Target, UPF0235 protein C00003105_00029 from the unclassified ANME-2 cluster: MTITDAVKKSSNGVIIDLEVIPESKNVKIISGYNPWRKRITVKLTQPPQKGKANKQLINELSKILMVSESDITLISGQTSHKKTVLIKGMDVKQVLDLLKVFCYE

Starting antibody Fv (chains H: and L:, each numbered sequentially; unprefixed residues are the target's): VH: EVQLVQSGAEVKKPGESLKISCKGSGYTFTDAAIGWVRQMPGKGLEWMGVILPAWGKARYSPSFQGQVTISADKSISTAYLQWSSLKASDTAMYYCARIDLGDDDEDENLGYDVWGKGTTVTVSS VL: QSVLTQPPSASGTPGQRVTISCSGSSSNIGVSNVYWYQQLPGTAPKLFIYRNNKRASGVPDRFSGSKSGTSASLAISGLRSEDEADYYCAALDRSQVIDVFGTGTKVTVL

This is the structural model for those sequences.
């Protein structure tokens, strides 16, 4: 399974394309990959209402990527399961390496 | 041949500083992570932390956060484990081990696939 | 911090099957792959099993791994005297974002 198509360089950092499944039993930042949509599947435990799942997503990504939450911006998908985040101050190799060490199944 | 070559055994007194090394060869050093593992005499393996040399950032086990420093010098393909003030309880074998990150078509962590032979550290008066 | 629990010892006679359990939690084994390491006396650990059930290069096919729920198991079929070693499971704990090792199991060949 290759997630490299979901992690792309941007002028402001790195963009990660995600497909979020809220209200899961466990948090799993890389629970799969959707090759049709080129999105990393993410399981979160929080509900989608009132931005709770979005808050959990940013928190979990900040821990894994070793950056502050303020370096992570949800740039699309505020109310959608198809989300895109921007990570400031990183390049694609750094993001992929951290996901490989700390998130891989 | 992929190898991790660790520095030689150390005999130290409490309060002294120490920096031990782990030199990688036979692979691209920045395409891997380097972990450090302690084994106290007669005891099991304890994960201390990991560094990604391409980044220069390390993550620590809570048991070791603030107790040691993990660093790397990618220009000489070497990772380090360092104490500012040794204690007798630091007497142990210290291993370095790598996680290969270099396969661009593999999104999997293959575990610690190469280990150094270890550095024995003895701290006594 | 969390550890993975293993029985301290296991034993068998040559040719027997020995299994080693590894008990974790929903934050580690429940959501992460399990790895197994063999440590022969006086030597560094060696990767034997990765991704729950895959053998590392050069590891005999009598070694097998499995995982169910929050637990994992290493089985050694056709036990041989050279299998006498310490065995450690390991997994990523995703809540703390750290690797954790099991407590270790000494396998004795009688």
């Amino acid at each position: 399974m290759t997630i490299t198509d979901a992690v792309k360089k941007s002028s402001n950092g790195v963009i990660i394309d995600l497909e979020v499944i809220p209200e899961s039993k466990n948090v799993k930042i890389i629970s799969g990959y959707n090759p049709w949509r080129k999105r990393i599947t993410v399981k979160l435990t929080q509900p989608p209402q009132k931005g709770k799942a979005n808050k959990q997503l940013i928190n979990e990504l900040s821990k894994i990527l070793m950056v502050s939450e303020s370096d992570i911006t949800l740039i699309s998908g505020q109310t959608s399961h198809k989300k895109t985040v921007l990570i400031k101050g990183m390049d694609v190799k750094q993001v992929l390496d951290l996901l490989k060490v700390f998130c891989y199944e | 041949e992929v190898q991790l070559v660790q520095s030689g055994a150390e005999v130290k007194k409490p309060g002294e500083s120490l920096k031990i090394s782990c030199k990688g060869s036979g692979y691209t050093f920045t395409d891997a992570a380097i972990g450090w593992v302690r084994q106290m005499p007669g005891k099991g393996l304890e994960w201390m932390g990991v560094i990604l040399p391409a980044w220069g950032k390390a993550r620590y086990s809570p048991s070791f956060q603030g107790q040691v420093t993990i660093s790397a010098d990618k220009s000489i393909s070497t990772a380090y484990l360092q104490w500012s003030s040794l204690k007798a309880s630091d007497t142990a074998m210290y291993y370095c081990a790598r996680i290969d990150l270099g396969d661009d078509d593999e999104d999997e962590n293959l575990g610690y696939d190469v280990w150094g032979k270890g550095t024995t550290v003895t701290v006594s008066s | 911090q969390s550890v993975l629990t293993q029985p301290p010892s296991a034993s068998g006679t040559p040719g027997q099957r020995v299994t080693i359990s590894c008990s974790g939690s929903s934050s580690n084994i429940g959501v992460s792959n399990v790895y197994w390491y063999q440590q022969l006396p006086g030597t560094a650990p060696k990767l034997f099993i990765y991704r729950n059930n895959k053998r590392a290069s050069g590891v005999p096919d009598r070694f097998s791994g499995s995982k169910s729920g929050t637990s994992a198991s290493l089985a050694i079929s056709g036990l041989r005297s050279e299998d006498e070693a310490d065995y450690y499971c390991a997994a990523l704990d995703r809540s703390q974002v750290i690797d954790v090792f099991g407590t270790g199991t000494k396998v004795t060949v009688l």

All structures and binding outcomes here are computed predictions, not measurements.

Does the mutant H:Leu52→Phe/H:Gly102→Trp/L:Asn33→Asp/L:Arg94→Pro show enhanced affinity over the starting design?

Result: No, predicted affinity is greatly diminished, and no reliable binding position emerges. Originally, H:Leu52 rests against Asp97, Leu98 and Val101 on a target helix, L:Arg94 hydrogen-bonds to the Cys103 backbone, and L:Asn33 meets Glu105. Crowding, a lost bond or charge repulsion could each contribute. The starting design remains the template, which only a better mutant replaces.

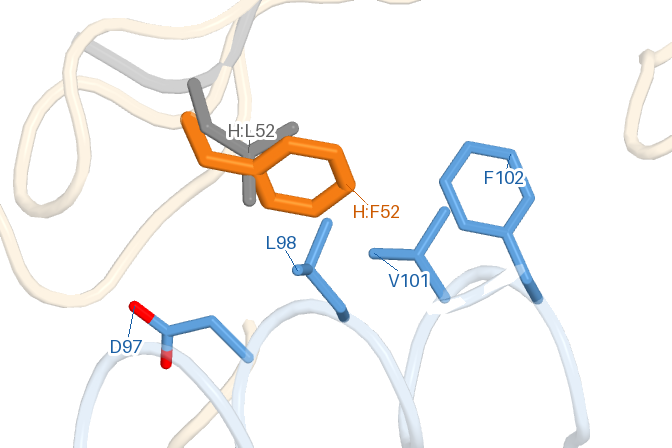
H:Leu52→Phe beside Asp97, Leu98, Val101 and Phe102, with the old side chain gray, the new one orange and target residues blue. The close-ups each come from a single predicted structure, whose polar contacts are dashed; a bond that most other predictions lack is treated as absent in the text.

Is H:Leu52→Lys/H:Asp104→Ser/H:Asp107→Ser/H:Asn109→Leu tolerated without loss of affinity?

Result: No, much predicted affinity is lost. In the template, H:Asp107 hydrogen-bonds to the backbone of Thr2 and Ile3, and H:Asn109 to that of Lys100 and Val101. The mutant cannot be placed confidently, but leucine's side chain cannot make such bonds, and lysine at H:52 would bring charge into a largely greasy patch.

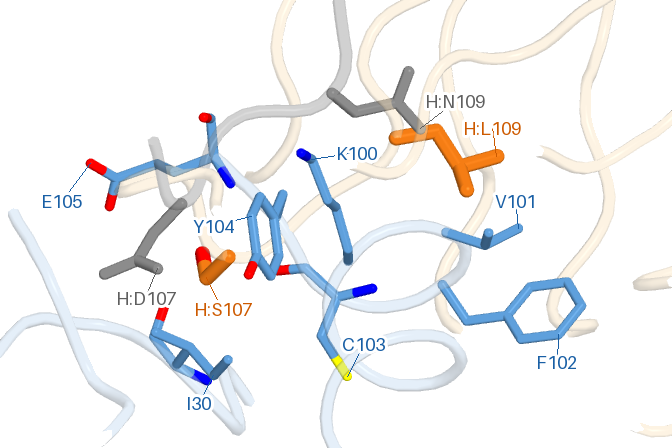
H:Asp107→Ser/H:Asn109→Leu overlaid on the template's pose, with Lys100, Val101 and Tyr104.

How does H:Asp103→Glu/H:Asn109→Ser/L:Arg94→Pro change affinity for the target?

Result: It is predicted to lower it sharply. H:Ser109 merely grazes Lys100, without asparagine's hydrogen bonds, and L:Pro94 gives up arginine's hold on Lys28 and Cys103. Either loss plausibly outweighs the faint Lys100 contact that disappears at H:103.

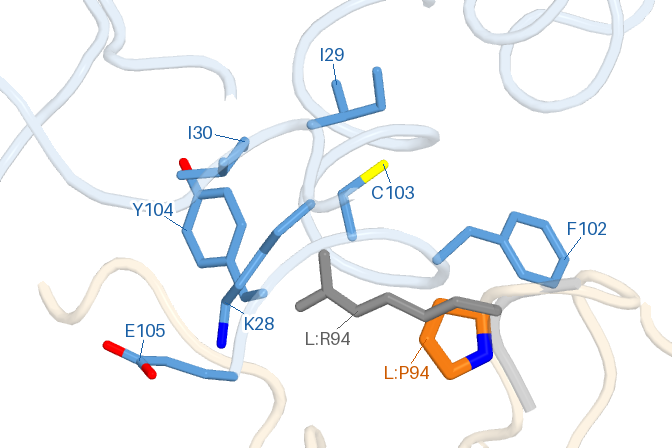
L:Arg94→Pro near Lys28, Phe102 and Cys103.

Is H:Leu101→Val/H:Asp107→Gln/L:Val97→Ile likely to hurt the interaction?

Result: No, the modelled interaction stays about the same, so the template stands. The shorter H:Val101 keeps Asp97 but loses Lys100 and Val101, and H:Gln107 makes no lasting contact. Meanwhile, L:Ile97 reaches beyond Phe102 to Lys63 and Ile64. Gains and losses may cancel, or each may be small.

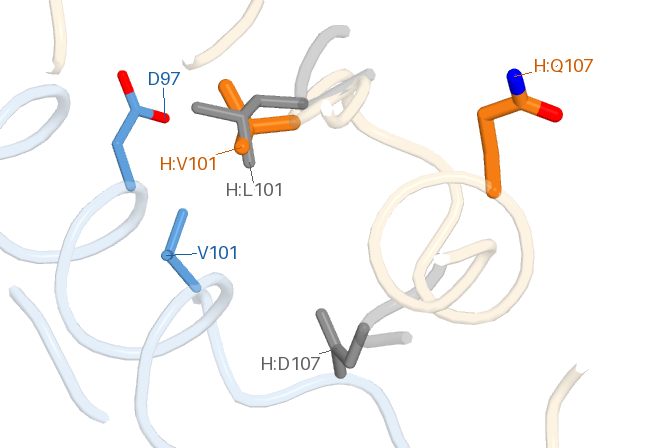
H:Asp107→Gln/H:Leu101→Val with Asp97 and Val101, the template overlaid on the mutant's pose.

What happens to predicted affinity with H:Leu101→Gln?

Result: It falls steeply, leaving no dependable pose, and this change alone is responsible. Leucine lies against Asp97, Lys100 and Val101. Glutamine is similar in size but polar, which suggests that this spot needs a hydrophobic side chain despite its charged neighbours.

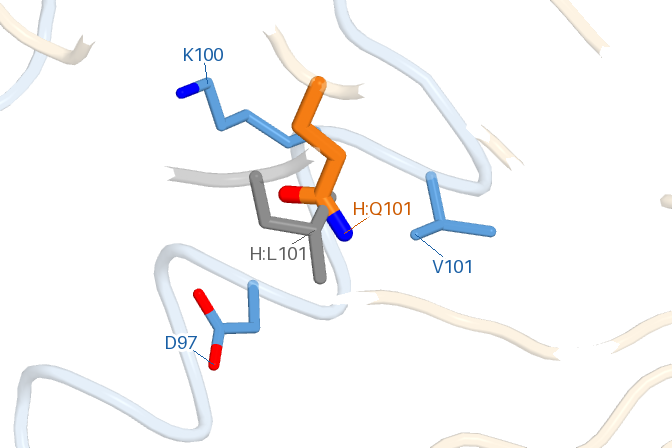
H:Leu101→Gln beside Asp97, Lys100 and Val101.

Would H:Leu52→Ile/H:Lys57→Trp/H:Arg59→Leu strengthen the binder's grip?

Result: No, the predicted grip is far weaker, and the new contacts are uncertain. The template's H:Arg59 lies along Met66 and Phe102 while donating a hydrogen bond to the Lys63 backbone, which leucine cannot do. A bulky tryptophan beside Met66, or altered branching at H:52, may add to the damage.

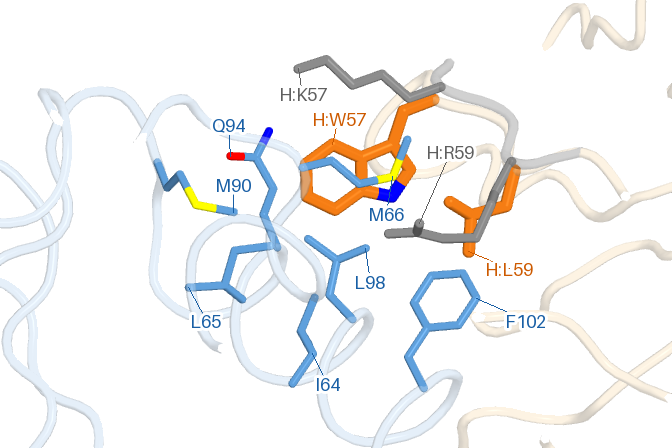
H:Arg59→Leu/H:Lys57→Trp overlaid on the template's pose, near Met66, Leu98 and Phe102.

Does the mutant H:Arg59→Tyr/H:Leu101→Arg/H:Gly102→Glu/L:Asn33→Lys show enhanced affinity over the template?

Result: No, computed affinity is much diminished, with no trustworthy pose. Tyrosine probably cannot reproduce arginine's bond to Lys63, and H:101 again turns polar where leucine met Val101. Any attraction between L:Lys33 and Glu105 appears insufficient to compensate.

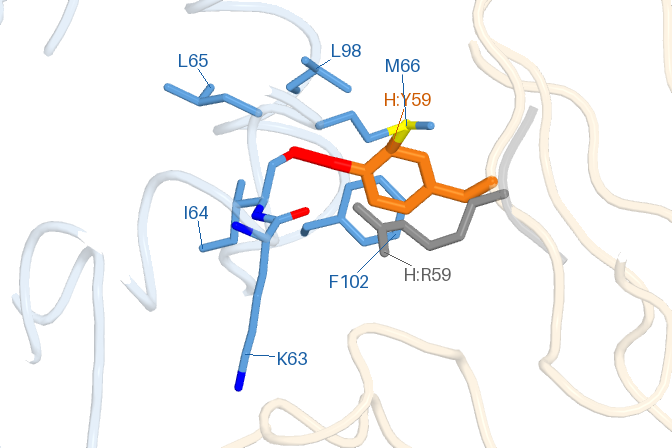
H:Arg59→Tyr beside Lys63, Met66 and Phe102.

Can the binder take H:Ala33→Thr/H:Arg59→Val/H:Asp105→Glu without losing affinity?

Result: No, a large loss is predicted, and the complex is poorly defined. H:Ala33 and H:Asp105 only brush Val101 and Thr2 in the template, so suspicion falls on H:59, where valine has neither arginine's reach nor its hydrogen-bonding tip.

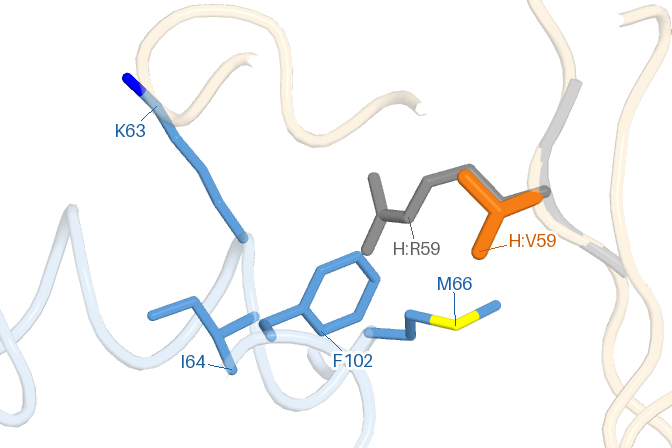
H:Arg59→Val among Lys63, Ile64, Met66 and Phe102.

How does H:Arg59→Leu/L:Ser26→Gly/L:Asn33→Ser alter affinity?

Result: It is expected to lower it greatly. No convincing pose remains to inspect, but leucine again removes the group that bonds to Lys63. Trimming L:Asn33 beside Glu105 may also matter, whereas L:Ser26 has only a glancing contact with Asn26 to lose.

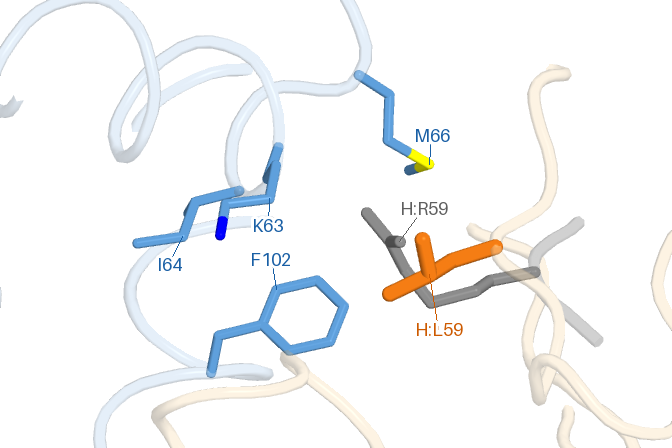
H:Arg59→Leu near Lys63, Ile64, Met66 and Phe102.

Could you say whether H:Arg59→Asn/L:Arg51→Asn/L:Ser95→Ala is likely to hurt the interaction?

Result: Yes, it is predicted to hurt. H:Asn59 still touches Met66 and Phe102 but misses the Lys63 backbone, suggesting that packing alone is not enough. A light contact between L:51 and Glu105 also goes, as does the bond from H:Asp107 to Ile3.

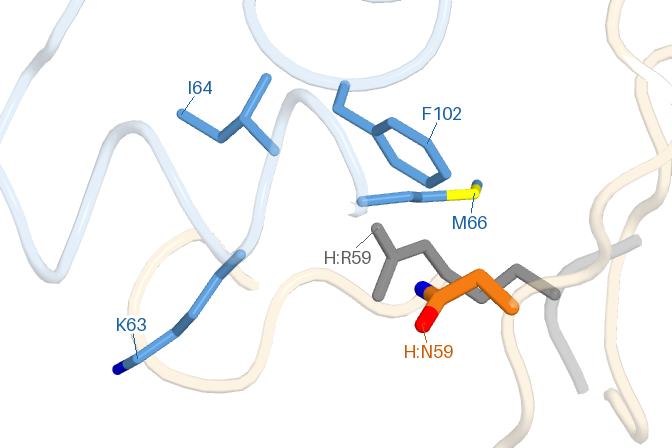
H:Arg59→Asn beside Lys63, Met66 and Phe102.

What change in predicted affinity follows from H:Ala58→Thr?

Result: It rises, and this mutant becomes the template. Both side chains only skim Met66, so local contacts do not explain the gain. Elsewhere, H:Trp55 exchanges Met90 for Asp91 and Lys93 and gains a hydrogen bond to Asp97, while H:Thr30 and H:Asp31 release Lys93. The branched threonine may act indirectly by reseating its loop.

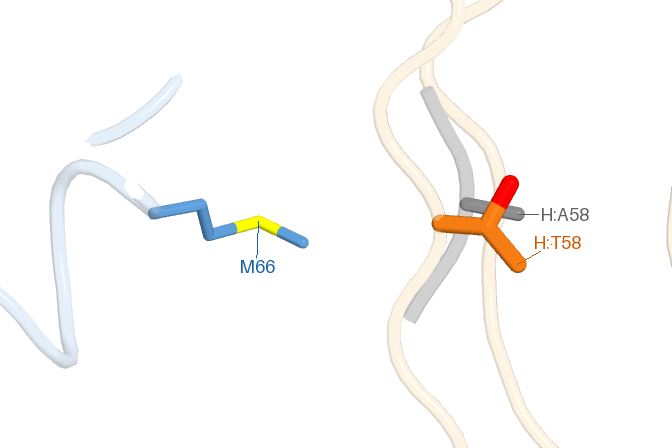
H:Ala58→Thr next to Met66.

Would H:Ala33→Val/H:Lys57→Arg/H:Asp105→Glu tighten the hold on the target?

Result: No, the modelled hold weakens severely. H:Arg57 keeps lysine's bond to the Met66 backbone but leaves Leu98, and H:Leu52 slips off Val101, beside which H:33 has grown. New contacts, including H:Glu105 against Thr4, apparently cannot repay the poorer helix packing.

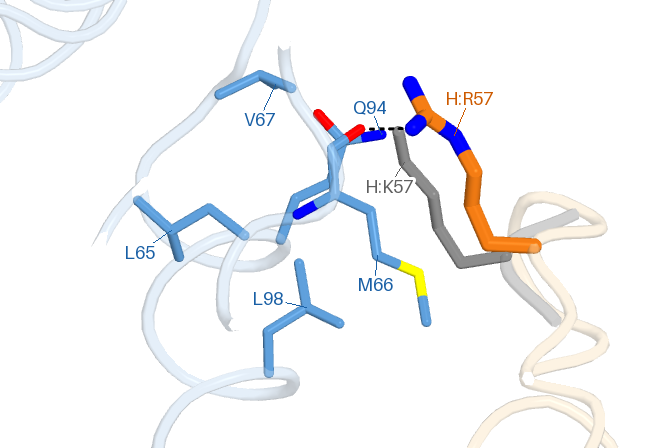
H:Lys57→Arg near Met66, Gln94 and Leu98.

Does the mutant H:Trp55→Tyr/H:Leu110→Arg/L:Val97→Ile have higher affinity than the template?

Result: Yes, predicted affinity is enhanced, and all these changes enter the template. H:Tyr55 sits against Gln94 and Asp97, preserving the hydrogen bond to Asp97 with a smaller ring. L:Ile97 again adds Lys63 and Ile64. H:Arg110 makes no persistent contact, but H:Asp104 no longer crowds the like-charged Asp97. Better packing and less repulsion may both help.

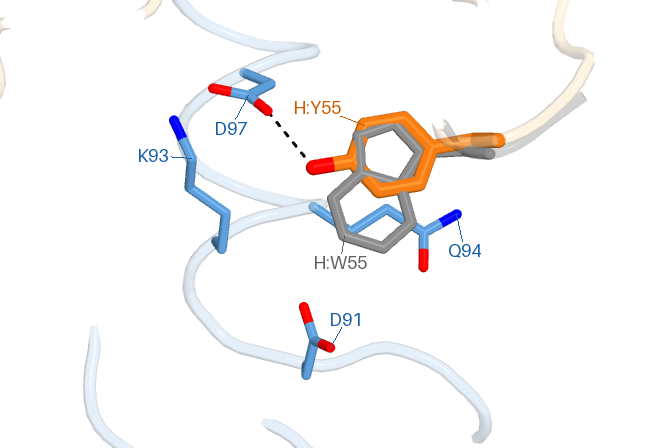
H:Trp55→Tyr among Asp91, Lys93, Gln94 and Asp97.

Is H:Arg59→Ser/H:Asp100→Ile/L:Asn33→Asp tolerated with affinity intact?

Result: No, computed affinity drops heavily. H:Ser59 retains Phe102 but loses Met66 and the Lys63 bond, while L:Asp33 sets a negative charge against Glu105. Both are plausible causes. H:100 stays marginal to Lys100, although neighbouring H:Leu101 parts from Val101.

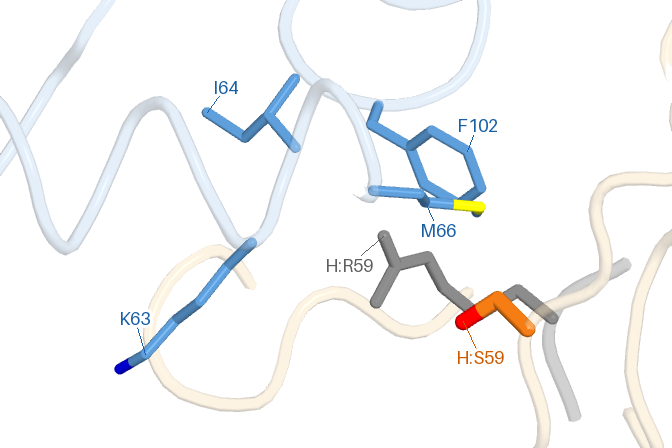
H:Arg59→Ser beside Lys63, Met66 and Phe102.

How does H:Asp107→Val affect affinity for the target?

Result: It leaves predicted affinity roughly unchanged, and the template keeps aspartate. Hydrogen bonds to Tyr104 and the Ile3 backbone vanish, while valine leans on Lys100 and the loop's backbone finds Lys93 and Lys100. This loop seems able to trade one set of contacts for another.

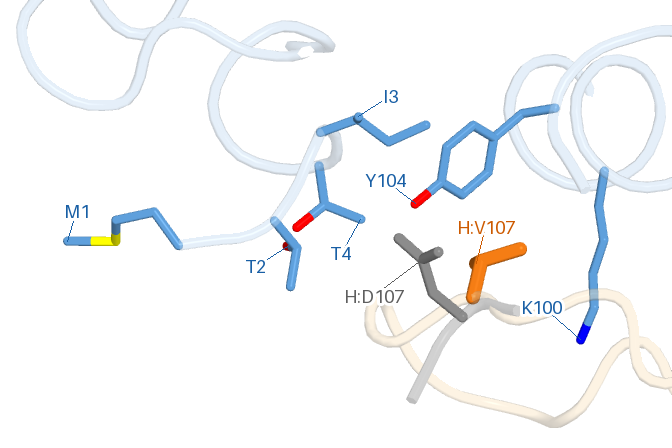
H:Asp107→Val with Ile3, Lys100 and Tyr104.

Would you expect H:Lys57→Ile/H:Asp107→Gly/L:Ile97→Leu to harm the interaction?

Result: Yes, the predicted interaction suffers. H:Ile57 still meets Met66 and Leu98 but cannot bond to the Met66 backbone, and both L:Leu97 and H:Leu52 lose Phe102. Since valine is tolerated at H:107, these losses look more important than aspartate's bonds, though glycine could loosen the loop.

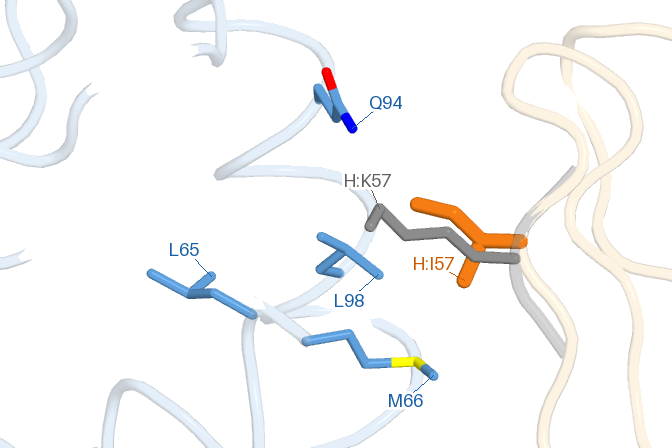
H:Lys57→Ile near Met66, Gln94 and Leu98.

How does predicted affinity respond to H:Ala32→Ser/H:Gly102→Ser/H:Asp103→Arg/H:Glu108→Tyr?

Result: It rises, making this mutant the template. The old acidic residues scarcely reach Lys100. Now H:Tyr108 lies against Lys100 and Tyr104 and bonds to the Lys100 backbone, as H:Asn109 ceases to do. The backbones of H:Arg103 and H:Leu101 also bond to Lys100, and H:Arg110 reaches the Val101 backbone. Neither serine makes steady contact, so closer wrapping around Lys100 is the likely explanation, though no change is isolated.

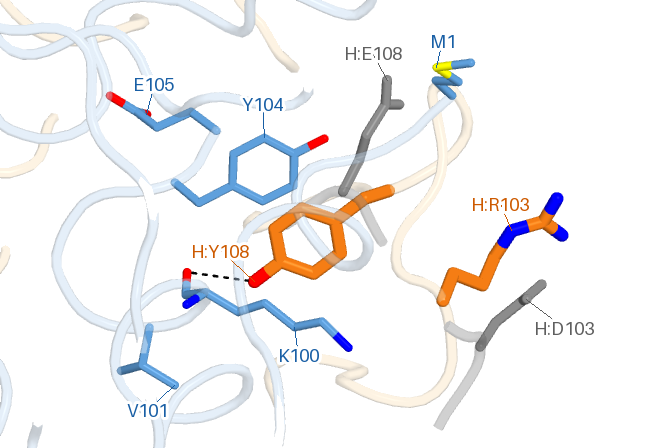
H:Glu108→Tyr/H:Asp103→Arg around Lys100, Val101 and Tyr104.

Would H:Leu52→Tyr/L:Tyr35→Trp/L:Leu92→Tyr/L:Ile97→Trp strengthen how the binder grips the target?

Result: No, the predicted grip weakens. The larger rings at L:92 and L:97 keep their partners, but the pose shifts. H:Tyr52 loses Asp97 and Phe102, H:Val50 leaves Phe102, H:Tyr55 releases Asp97, and L:Trp35 lacks tyrosine's bond to Glu105. Despite new bonds elsewhere, the added bulk seems to overfill a snug interface.

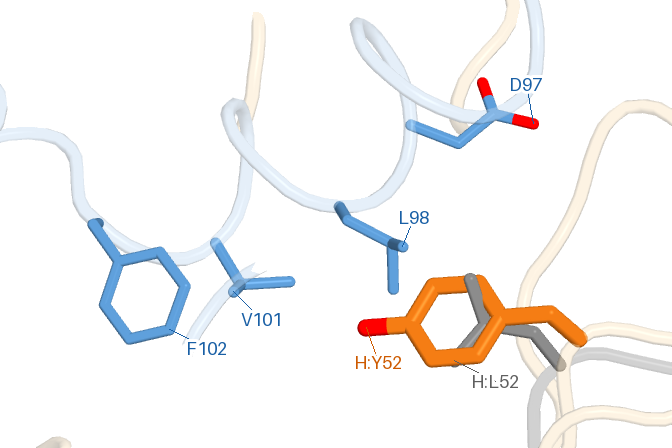
H:Leu52→Tyr beside Asp97, Leu98, Val101 and Phe102.

The best design carries H:Ala32→Ser/H:Trp55→Tyr/H:Ala58→Thr/H:Gly102→Ser/H:Asp103→Arg/H:Glu108→Tyr/H:Leu110→Arg/L:Val97→Ile and is predicted to bind far better than the start: VH: EVQLVQSGAEVKKPGESLKISCKGSGYTFTDSAIGWVRQMPGKGLEWMGVILPAYGKTRYSPSFQGQVTISADKSISTAYLQWSSLKASDTAMYYCARIDLSRDDEDYNRGYDVWGKGTTVTVSS VL: QSVLTQPPSASGTPGQRVTISCSGSSSNIGVSNVYWYQQLPGTAPKLFIYRNNKRASGVPDRFSGSKSGTSASLAISGLRSEDEADYYCAALDRSQIIDVFGTGTKVTVL

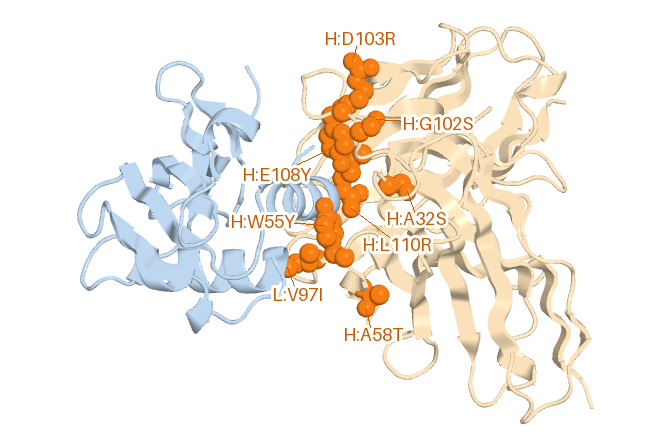
The whole final complex, target pale blue and binder pale orange, with side chains that differ from the start as orange spheres.

So what does this target want? The predictions favor moderately sized hydrophobic side chains around Leu98, Val101 and Phe102, supplied by H:Val50, H:Leu52, H:Leu101, L:Leu92 and L:Ile97. Beside these, they favor long hydrogen-bond donors that reach the target's backbone: H:Arg59 at Lys63, H:Lys57 at Met66 and L:Arg94 at Cys103. Every mutant replacing one of these donors fares worse, though always alongside other changes.

They also favor threonine at H:58 and, within combined changes, tyrosines that both pack and hydrogen-bond, at H:55 against Asp97 and at H:108 against Lys100. H:107 is comparatively forgiving. They argue against a polar side chain at H:101 and, less directly, against shortening the backbone donors, placing an acid beside Glu105, or crowding large rings around Phe102.